This note concerns a Rrf2 family transcriptional regulator from Macrococcus, possibly a single domain of it, and a 64-residue minibinder built against it. All structures and outcomes here are computed predictions; nothing has been measured.

Target sequence: MNLEFNMAVHILSCLAKHPEDKFSSSELAAKICVNPAQLRRVLSKLNEHHYIESFNGKYGGYTANAGTIDVSLADLYLLFMEGRSTRRLFTGSTDNPCDISRSIKDVMVDYQRKEQEVIAAHYRSITVRDVLNDIVQEDYHEV
Starting binder sequence: MSEEEEERAAENAQIRRFFEKRLPRLLRELGKGPSPQVQKVIEYIRRRLAALYARERRFRARAQ

In silico complex, binder last:
């Protein structure tokens, strides 16, 4: 699990909880306590995939749309794993004459891919709505 | 007419123009293949545009 995935869940939960409100990037950064540059990158990806609305100009800001609350955590997980390379996390080299060194990186990358598939399967039935419901349920149980 | 009402009307007009530009792009994207997310956003935008047009009609009626 990485920071961008957690940030995405947090952003969508905030926006979906207040679907009629429009938030500036400054307001969102303050609400989730993150670096503005990381926030802009995550918001850009969420907008590209139509999970939010992003308005430009004088009245700019971000808001939920009708699909925001139903976004799957699996989709968010896979989105923020996309383009990340795990090859430099493993030892070995495809140019090394040692047979183990040539193969082990590819084997470990394949195991990592299967791990990501298991994690995505776990999240596939969990939506932003479920996260919000669990937050509200926790608030009621803190008596 | 208050400055707050005029500013709200200006903001609504900017949002309306944003959705008017966004809708045909989403329709072209949907034409490339089925996407439940894109379809939900299209339905959302249509509802938002209907509400914004109704608000603008009321605002114009008050200005007469």
């Amino acid at each position: 699990m990485n920071l961008e995935f957690n940030m995405a869940v947090h952003i969508l939960s905030c926006l979906a909880k207040h679907p009629e409100d429009k938030f500036s990037s400054s307001e969102l950064a303050a609400k989730i306590c993150v670096n503005p540059a990381q926030l802009r990158r995550v918001l850009s990806k969420l907008n590209e995939h139509h999970y939010i609305e992003s308005f430009n100009g004088k009245y700019g800001g971000y808001t939920a749309n009708a699909g925001t609350i139903d976004v799957s955590l699996a989709d968010l997980y896979l989105l923020f794993m996309e383009g990340r390379s795990t090859r430099r996390l493993f030892t070995g080299s495809t140019d090394n004459p040692c047979d183990i060194s040539r193969s082990i990186k590819d084997v470990m990358v394949d195991y990592q891919r299967k791990e990501q598939e298991v994690i995505a399967a776990h999240y596939r039935s969990i939506t932003v709505r479920d996260v919000l419901n669990d937050i509200v349920q926790e608030d009621y149980h803190e008596v | 007419m208050s400055e707050e009402e005029e500013e709200r009307a200006a903001e609504n007009a900017q949002i309306r123009r944003f959705f008017e530009k966004r809708l045909p792009r989403l329709l072209r994207e949907l034409g490339k293949g089925p996407s439940p997310q894109v379809q939900k956003v299209i339905e959302y935008i249509r509802r938002r545009l209907a509400a914004l047009y109704a608000r603008e009609r009321r605002f114009r009626a008050r200005a007469q």

The site on the target poses a mixed chemical problem. A short strand, E53 to F55, and the loops around it present aromatic surface (Y51, F55, Y59) beside charges of both signs: K22 and K58 are basic, E53 and D70 acidic. H50 sits among them, and the loop backbone offers further hydrogen-bonding groups. A binder must cover the rings without stranding the polar groups.

The starting design meets this site with two helices. In the model, helix 1 runs past Y59, K22, F55, E53 and H50, using E7, A10, E11, Q14, I15, F18, F19, R22, L26 and E29. Helix 2 brings Q37, K40 and Y44 to H50, Y51, the loop from A64 to G67, and D70. Each design below is compared with the running best, which at first is this starting design.

### Design 1: I15->L

The replacement I15->L ranks far lower, and the starting design remains the running best. I15 sits on helix 1, where its greasy side chain packs against the target's F55. With leucine, the model finds no placement it can trust, so there are no new contacts to compare. Both side chains are greasy and similar in size, and the old contact alone does not explain so large a fall.

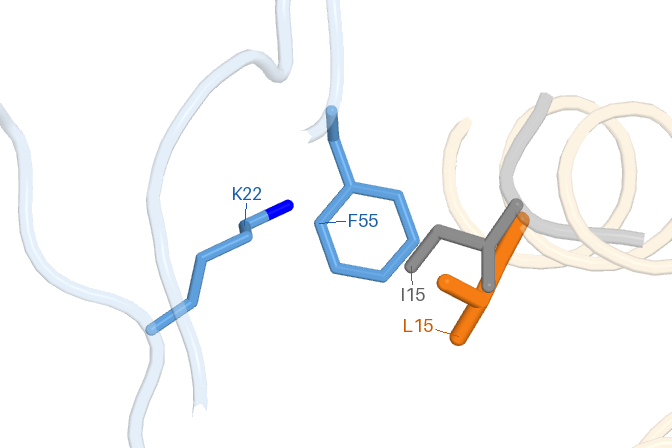
Close-up of I15->L near target residues K22 and F55, with the old side chain gray, the new one orange and the target's residues blue; the variant is laid onto the earlier design's pose. Only one of the repeated predictions is pictured each time, with dashes for its possible hydrogen bonds; the text counts only contacts that most of the models share.

### Design 2: Q14->L

The replacement Q14->L is predicted to be severely harmful, so the running best does not change. The side chain of Q14, on helix 1, hydrogen-bonds to the backbone of the target's N56 and also lies against Y59. Leucine could still offer greasy surface to the ring, but it cannot hydrogen-bond through its side chain, which may be part of the problem. The modelled complex is too uncertain to show what replaces these contacts.

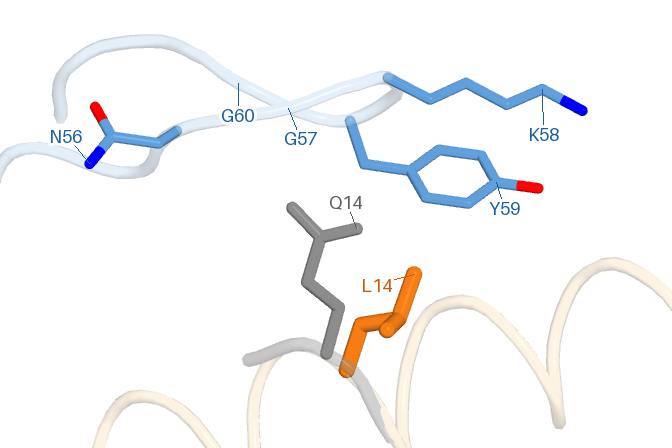
Close-up of Q14->L with target residues N56, G57, K58, Y59 and G60.

### Design 3: A10->L, F19->S, Q37->Y and V41->L

Together, the replacements A10->L, F19->S, Q37->Y and V41->L are expected to reduce affinity greatly; the running best stays. A10 packs on Y59, and F19 on E53 and F55. Q37 packs on Y51 and hydrogen-bonds to the backbone of H50, while V41 only grazes H50, E53 and N65. No reliable pose emerges. Serine is much smaller than phenylalanine and has no ring to set against F55, a plausible contributor, but the four changes cannot be separated.

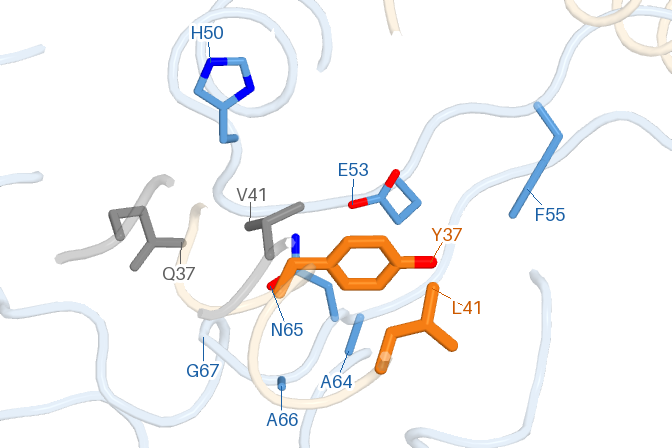
Close-up of Q37->Y and V41->L, laid onto the earlier design's pose, with target residues H50, E53, F55, A64, N65, A66 and G67.

### Design 4: F18->H

The replacement F18->H ranks higher and becomes the running best. F18, on helix 1, packs on S54 and F55. Histidine keeps the contact with F55, gives up the one with S54, and gains a hydrogen bond to E53. Elsewhere, K40 now also touches A66. A likely reason for the gain is that histidine is both aromatic and polar, so it can serve the F55 ring and the neighbouring acid together.

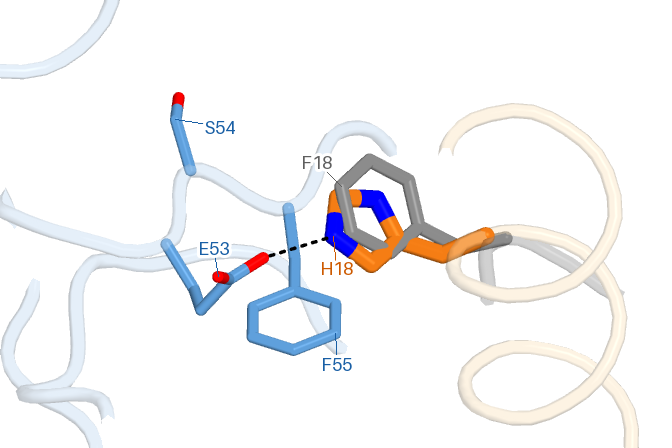
Close-up of F18->H with target residues E53, S54 and F55.

### Design 5: E11->D, E29->R, K40->R and V41->I

The combined replacements E11->D, E29->R, K40->R and V41->I rank far lower, leaving F18->H as the latest change carried forward. The binder shifts on the target. D11 keeps the salt bridge with K22 but loses Y59, as does A10, and E7 loses its salt bridge with K58 and its hydrogen bond to Y59. R29 and R40 hold no steady contact, so the links from E29 to H50 and from K40 to D70 disappear. I41 does gain packing on A66, and Q14 and I15 reach K22. The lost polar and charged contacts probably outweigh these gains, though no single replacement can be blamed.

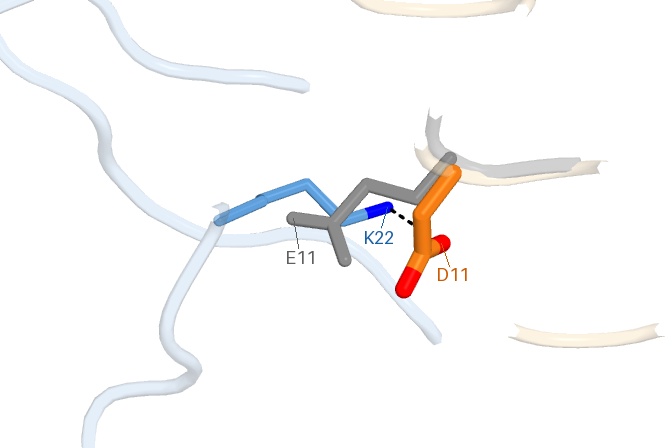
Close-up of E11->D with target residue K22, the old binder laid onto the new pose.

### Design 6: I15->M

The replacement I15->M is predicted to be harmless, ranking level with the running best, which is kept. I15 packs on F55, and M15 does the same. Methionine is also greasy and of comparable bulk, which probably explains why so little changes.

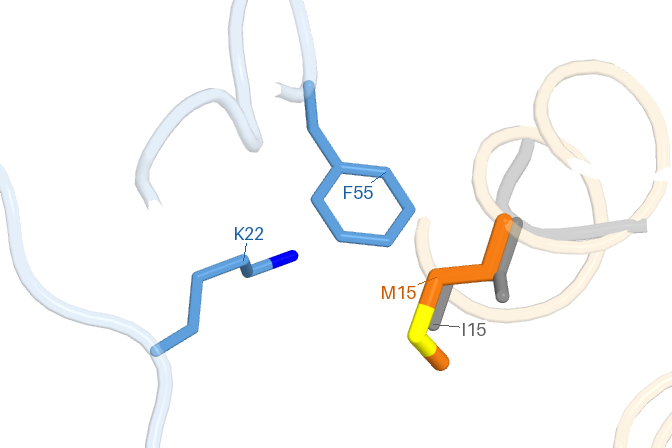
Close-up of I15->M with target residues K22 and F55.

### Design 7: Q37->H

The replacement Q37->H is predicted to be helpful and joins the running best. Q37 lies near the start of helix 2, packing on Y51 while its side chain hydrogen-bonds to the backbone of H50. H37 retains both interactions and adds packing on the H50 side chain and G67. Histidine stays polar while bringing a ring to an aromatic neighbourhood, which may account for the improvement.

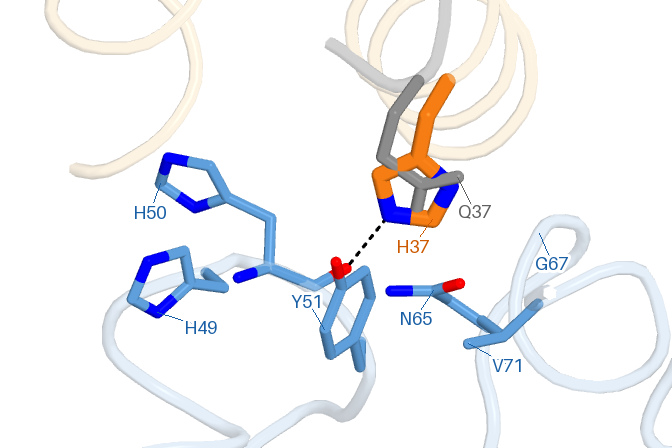
Close-up of Q37->H with target residues H49, H50, Y51, N65, G67 and V71.

### Design 8: E11->K, I15->V, L26->K and R47->H

The set E11->K, I15->V, L26->K and R47->H is expected to reduce affinity greatly, and the running best stands. Before the change, E11 pairs with K22 and packs on Y59, I15 covers F55, L26 packs on H50, and R47 makes only slight contact with A66. The model cannot place the new binder with confidence. Lysine at position 11 would set a positive charge near the target's K22, where the two should repel; how much that matters among four changes is unknown.

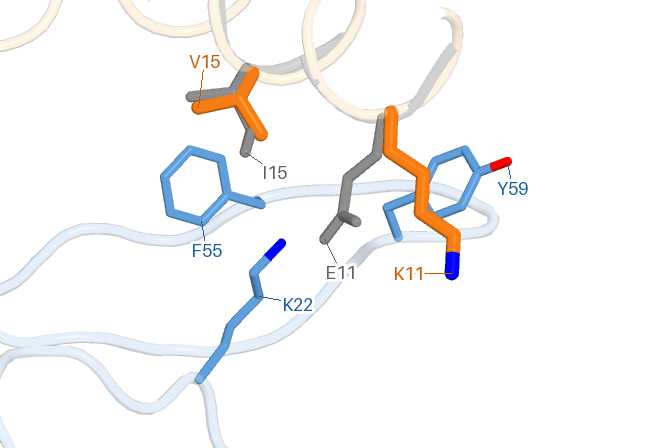
Close-up of E11->K and I15->V, laid onto the earlier design's pose, with target residues K22, F55 and Y59.

### Design 9: I15->L on the newer background

Tried again, now alongside H18 and H37, the replacement I15->L ranks lower, and the running best keeps I15. This time the pose is clear: L15 packs on F55 just as I15 does. The listed contacts therefore do not explain the loss. Leucine branches at a different point from isoleucine, so a subtle mismatch in shape is possible, but the model does not show one directly.

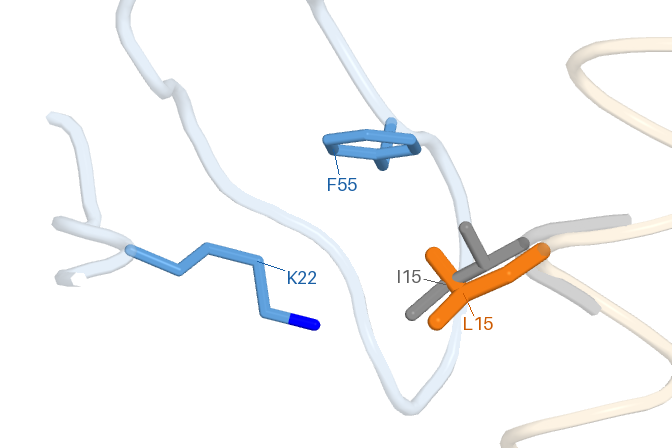
Close-up of I15->L with target residues K22 and F55.

### Design 10: F19->L

The replacement F19->L is predicted to be strongly harmful and is not carried forward. F19, in the middle of helix 1, packs on E53 and F55. Leucine is greasy too, but it is smaller and lacks the aromatic ring, which may leave F55 poorly covered. With no dependable pose, the new contacts remain unknown.

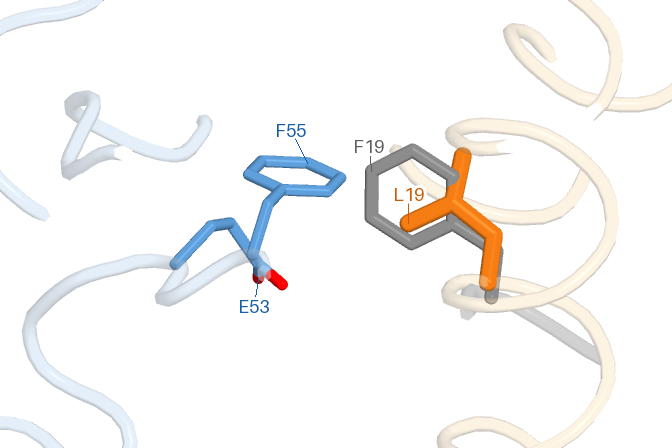
Close-up of F19->L with target residues E53 and F55.

### Design 11: L26->H

With the replacement L26->H, the design ranks far lower, so L26 stays in the running best. L26 lies toward the end of helix 1 and packs on the target's H50. Histidine is polar where leucine is greasy, and losing that greasy contact may be costly. The model gives no firm placement that would test the idea.

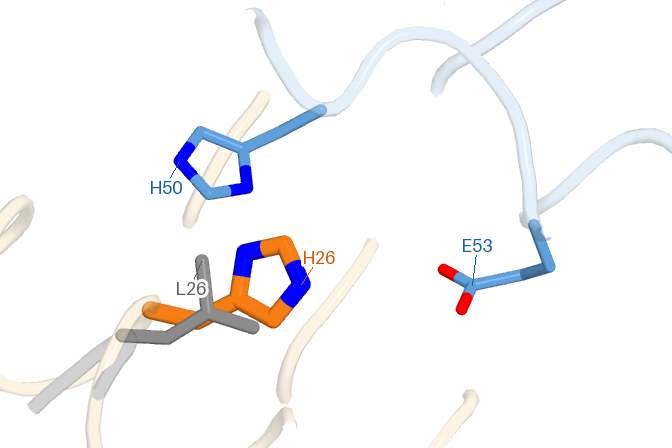
Close-up of L26->H with target residues H50 and E53.

### Design 12: E11->D, Q14->G, F19->V and R22->Y

The replacements E11->D, Q14->G, F19->V and R22->Y together are expected to reduce affinity severely; none is kept. They alter much of helix 1's contact face: E11 at K22 and Y59, Q14 at N56 and Y59, F19 at E53 and F55, and R22, which forms a salt bridge with E53 and a hydrogen bond to H50. Glycine has no side chain to replace glutamine's contacts, and tyrosine lacks arginine's positive charge. Either loss could contribute, but the pose is unreliable and the effects are not separated.

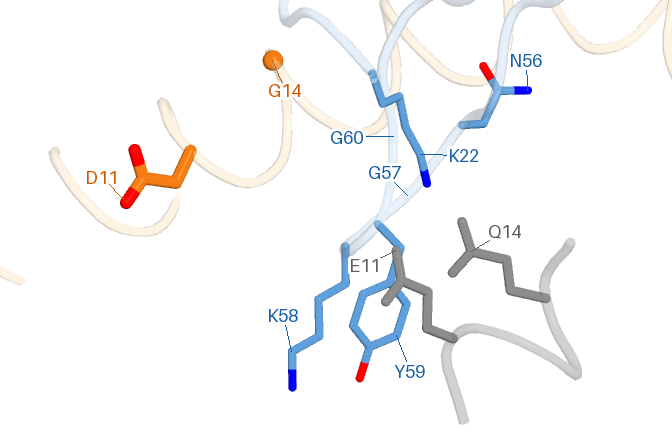
Close-up of Q14->G and E11->D, laid onto the earlier design's pose, with target residues K22, N56, G57, K58, Y59 and G60.

### Design 13: A10->E, Q14->E, I15->N and Y44->W

The joint replacements A10->E, Q14->E, I15->N and Y44->W rank higher and become part of the running best. E10 keeps the packing on Y59 and adds a hydrogen bond to it. E14 packs on G57 and Y59, and its side chain hydrogen-bonds to the backbone of K58 and Y59 instead of N56. N15 still packs on F55 while gaining a hydrogen bond to K22. W44 keeps the packing on E53, N65 and A66 but loses the hydrogen bond to the backbone of A64.

There are other costs: E7 loses its polar contacts with K58 and Y59, and E29 its hydrogen bond to H50. The new polar contacts along helix 1 may more than compensate, but the gain belongs to the set, not to any one member.

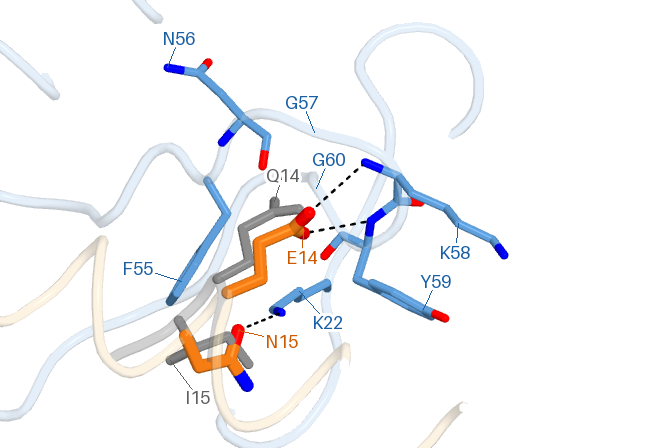
Close-up of Q14->E and I15->N with target residues K22, F55, N56, G57, K58, Y59 and G60.

### Design 14: S2->T

The replacement S2->T is predicted to be harmless, and the running best is unchanged. Position 2 lies in the loop before helix 1 and has no steady contact with the target under either residue. A small polar side chain gives way to another away from the interface, so little effect is to be expected.

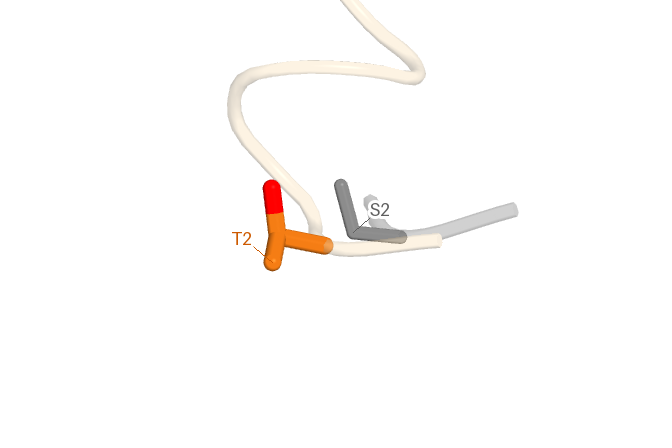
Close-up of S2->T, where no target residue is close enough to be drawn.

### Design 15: E7->T, E10->S, E14->Y and K40->R

As a group, E7->T, E10->S, E14->Y and K40->R are predicted to be very harmful, and the running best stays. S10 only grazes Y59, without the hydrogen bond E10 made. Y14 packs on F55 and Y59 and bonds to the backbone of N56, but the links to K58 and Y59 go. R40 remains positive yet loses the salt bridge with D70. Nearby, E11 no longer pairs with K22, and N15 leaves F55. T7, like E7, is marginal. The combined loss of charged and polar contacts is a reasonable explanation, with the shares unresolved.

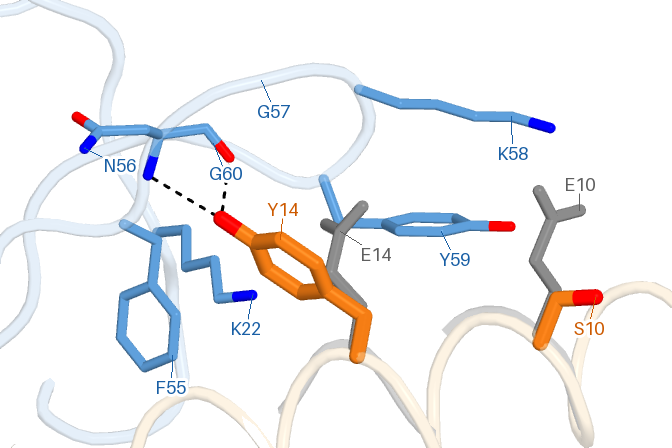
Close-up of E14->Y and E10->S with target residues K22, F55, N56, G57, K58, Y59 and G60.

### Design 16: R48->K

The replacement R48->K leaves the ranking essentially where it was, so the running best retains R48. On helix 2, R48 has no steady contact, whereas K48 forms a salt bridge with the target's E20. Both side chains carry a positive charge, so the overall charge does not change, which may be why the new pairing counts for little in the prediction.

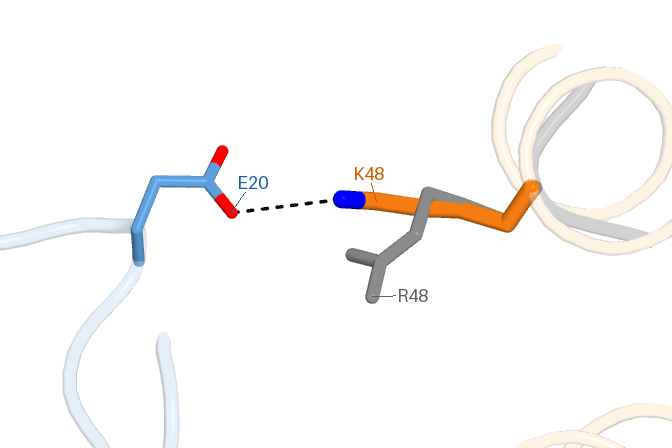
Close-up of R48->K with target residue E20.

### Design 17: L26->K

The replacement L26->K ranks far lower and is dropped. It removes the greasy contact between L26 and H50, and the model again offers no trustworthy pose. Lysine is long and charged; like histidine at this position, it is a polar substitute for a greasy side chain, and that shared feature may explain both results.

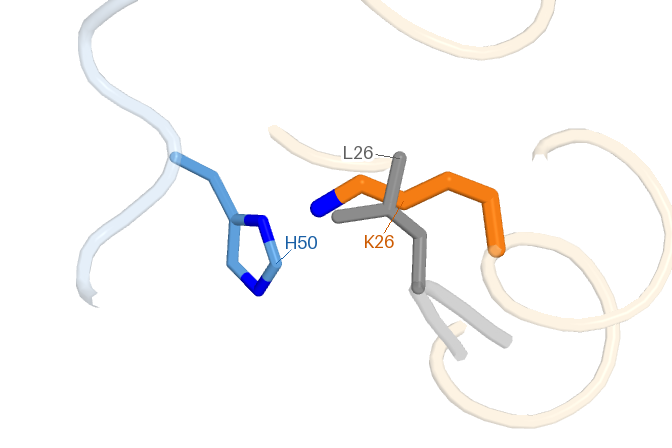
Close-up of L26->K with target residue H50.

### Design 18: E7->M, E11->P, F19->T and L26->I

Combining E7->M, E11->P, F19->T and L26->I is expected to reduce affinity greatly, and the running best is retained. E11 holds K22 and Y59, F19 covers E53 and F55, L26 packs on H50, and E7 brushes K58 and Y59. Proline within a helix tends to disrupt it, a likely source of trouble for helix 1. Without a settled pose, the other three changes cannot be judged separately, and isoleucine at position 26 remains untested on its own.

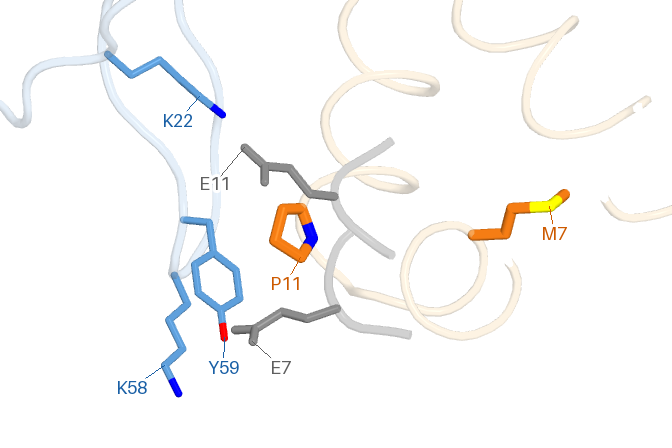
Close-up of E11->P and E7->M with target residues K22, K58 and Y59.

### Design 19: L27->Q

The replacement L27->Q is predicted to be harmless, with no real change in rank, and the running best stands. L27 is on helix 1 but has no steady contact with the target, and neither does Q27. Even a switch from greasy to polar matters little to the prediction here, consistent with a position outside the interface.

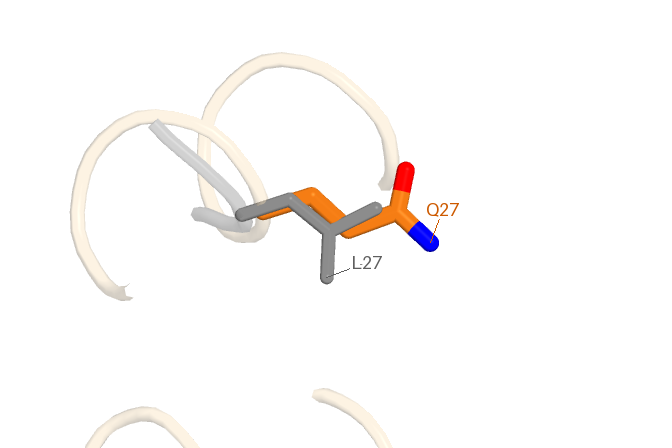
Close-up of L27->Q, where no target residue is close enough to be drawn.

### The overall best and what this target wants

The overall best is design 13, which carries F18->H, Q37->H, A10->E, Q14->E, I15->N and Y44->W. It ranks far above the starting design, and its interface is modelled with confidence.

Final binder sequence: MSEEEEERAEENAENRRHFEKRLPRLLRELGKGPSPHVQKVIEWIRRRLAALYARERRFRARAQ

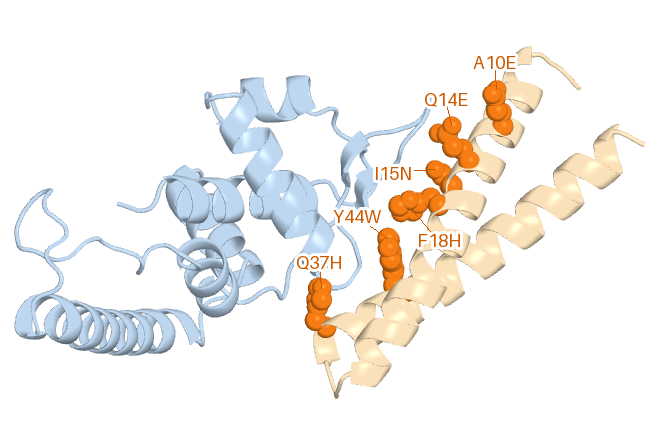
The whole final complex, with the target pale blue, the binder pale orange and the side chains that differ from the start shown as orange spheres.

The predictions favor a helix 1 that alternates ring-covering and polar contacts. Position 19 wants phenylalanine against F55 and E53; leucine alone is strongly disfavored. Position 26 wants a greasy leucine on H50, since histidine and lysine each fail alone. Position 18 suits histidine, which serves both F55 and E53.

Position 15 is subtler. Isoleucine and methionine rank alike, leucine ranks lower, and asparagine appears in a successful set, where it reaches K22 as well as F55. Position 14 needs a side chain that can hydrogen-bond to the loop backbone near Y59: leucine alone is strongly disfavored, while glutamate does well in company. Glutamate at position 10 belongs to the same successful set, so its own value is unproven.

Acidic E11 facing K22 and basic R22 facing E53 are sensible charge pairings to keep, although their replacements were tried only in groups. On helix 2, histidine at position 37 is favored beside H50 and Y51. K40 pairs with D70, and both sets that changed it to arginine lost that bridge and ranked far lower. Tryptophan at position 44 is compatible with the best design, but its separate effect is unknown.

The predictions advise against shrinking F19, making L26 polar, or placing proline within helix 1, the last with less certainty because it was tried only in a group. Positions 2 and 27 tolerate the changes tried, and a new salt bridge from position 48 to the target's E20 brings no predicted gain.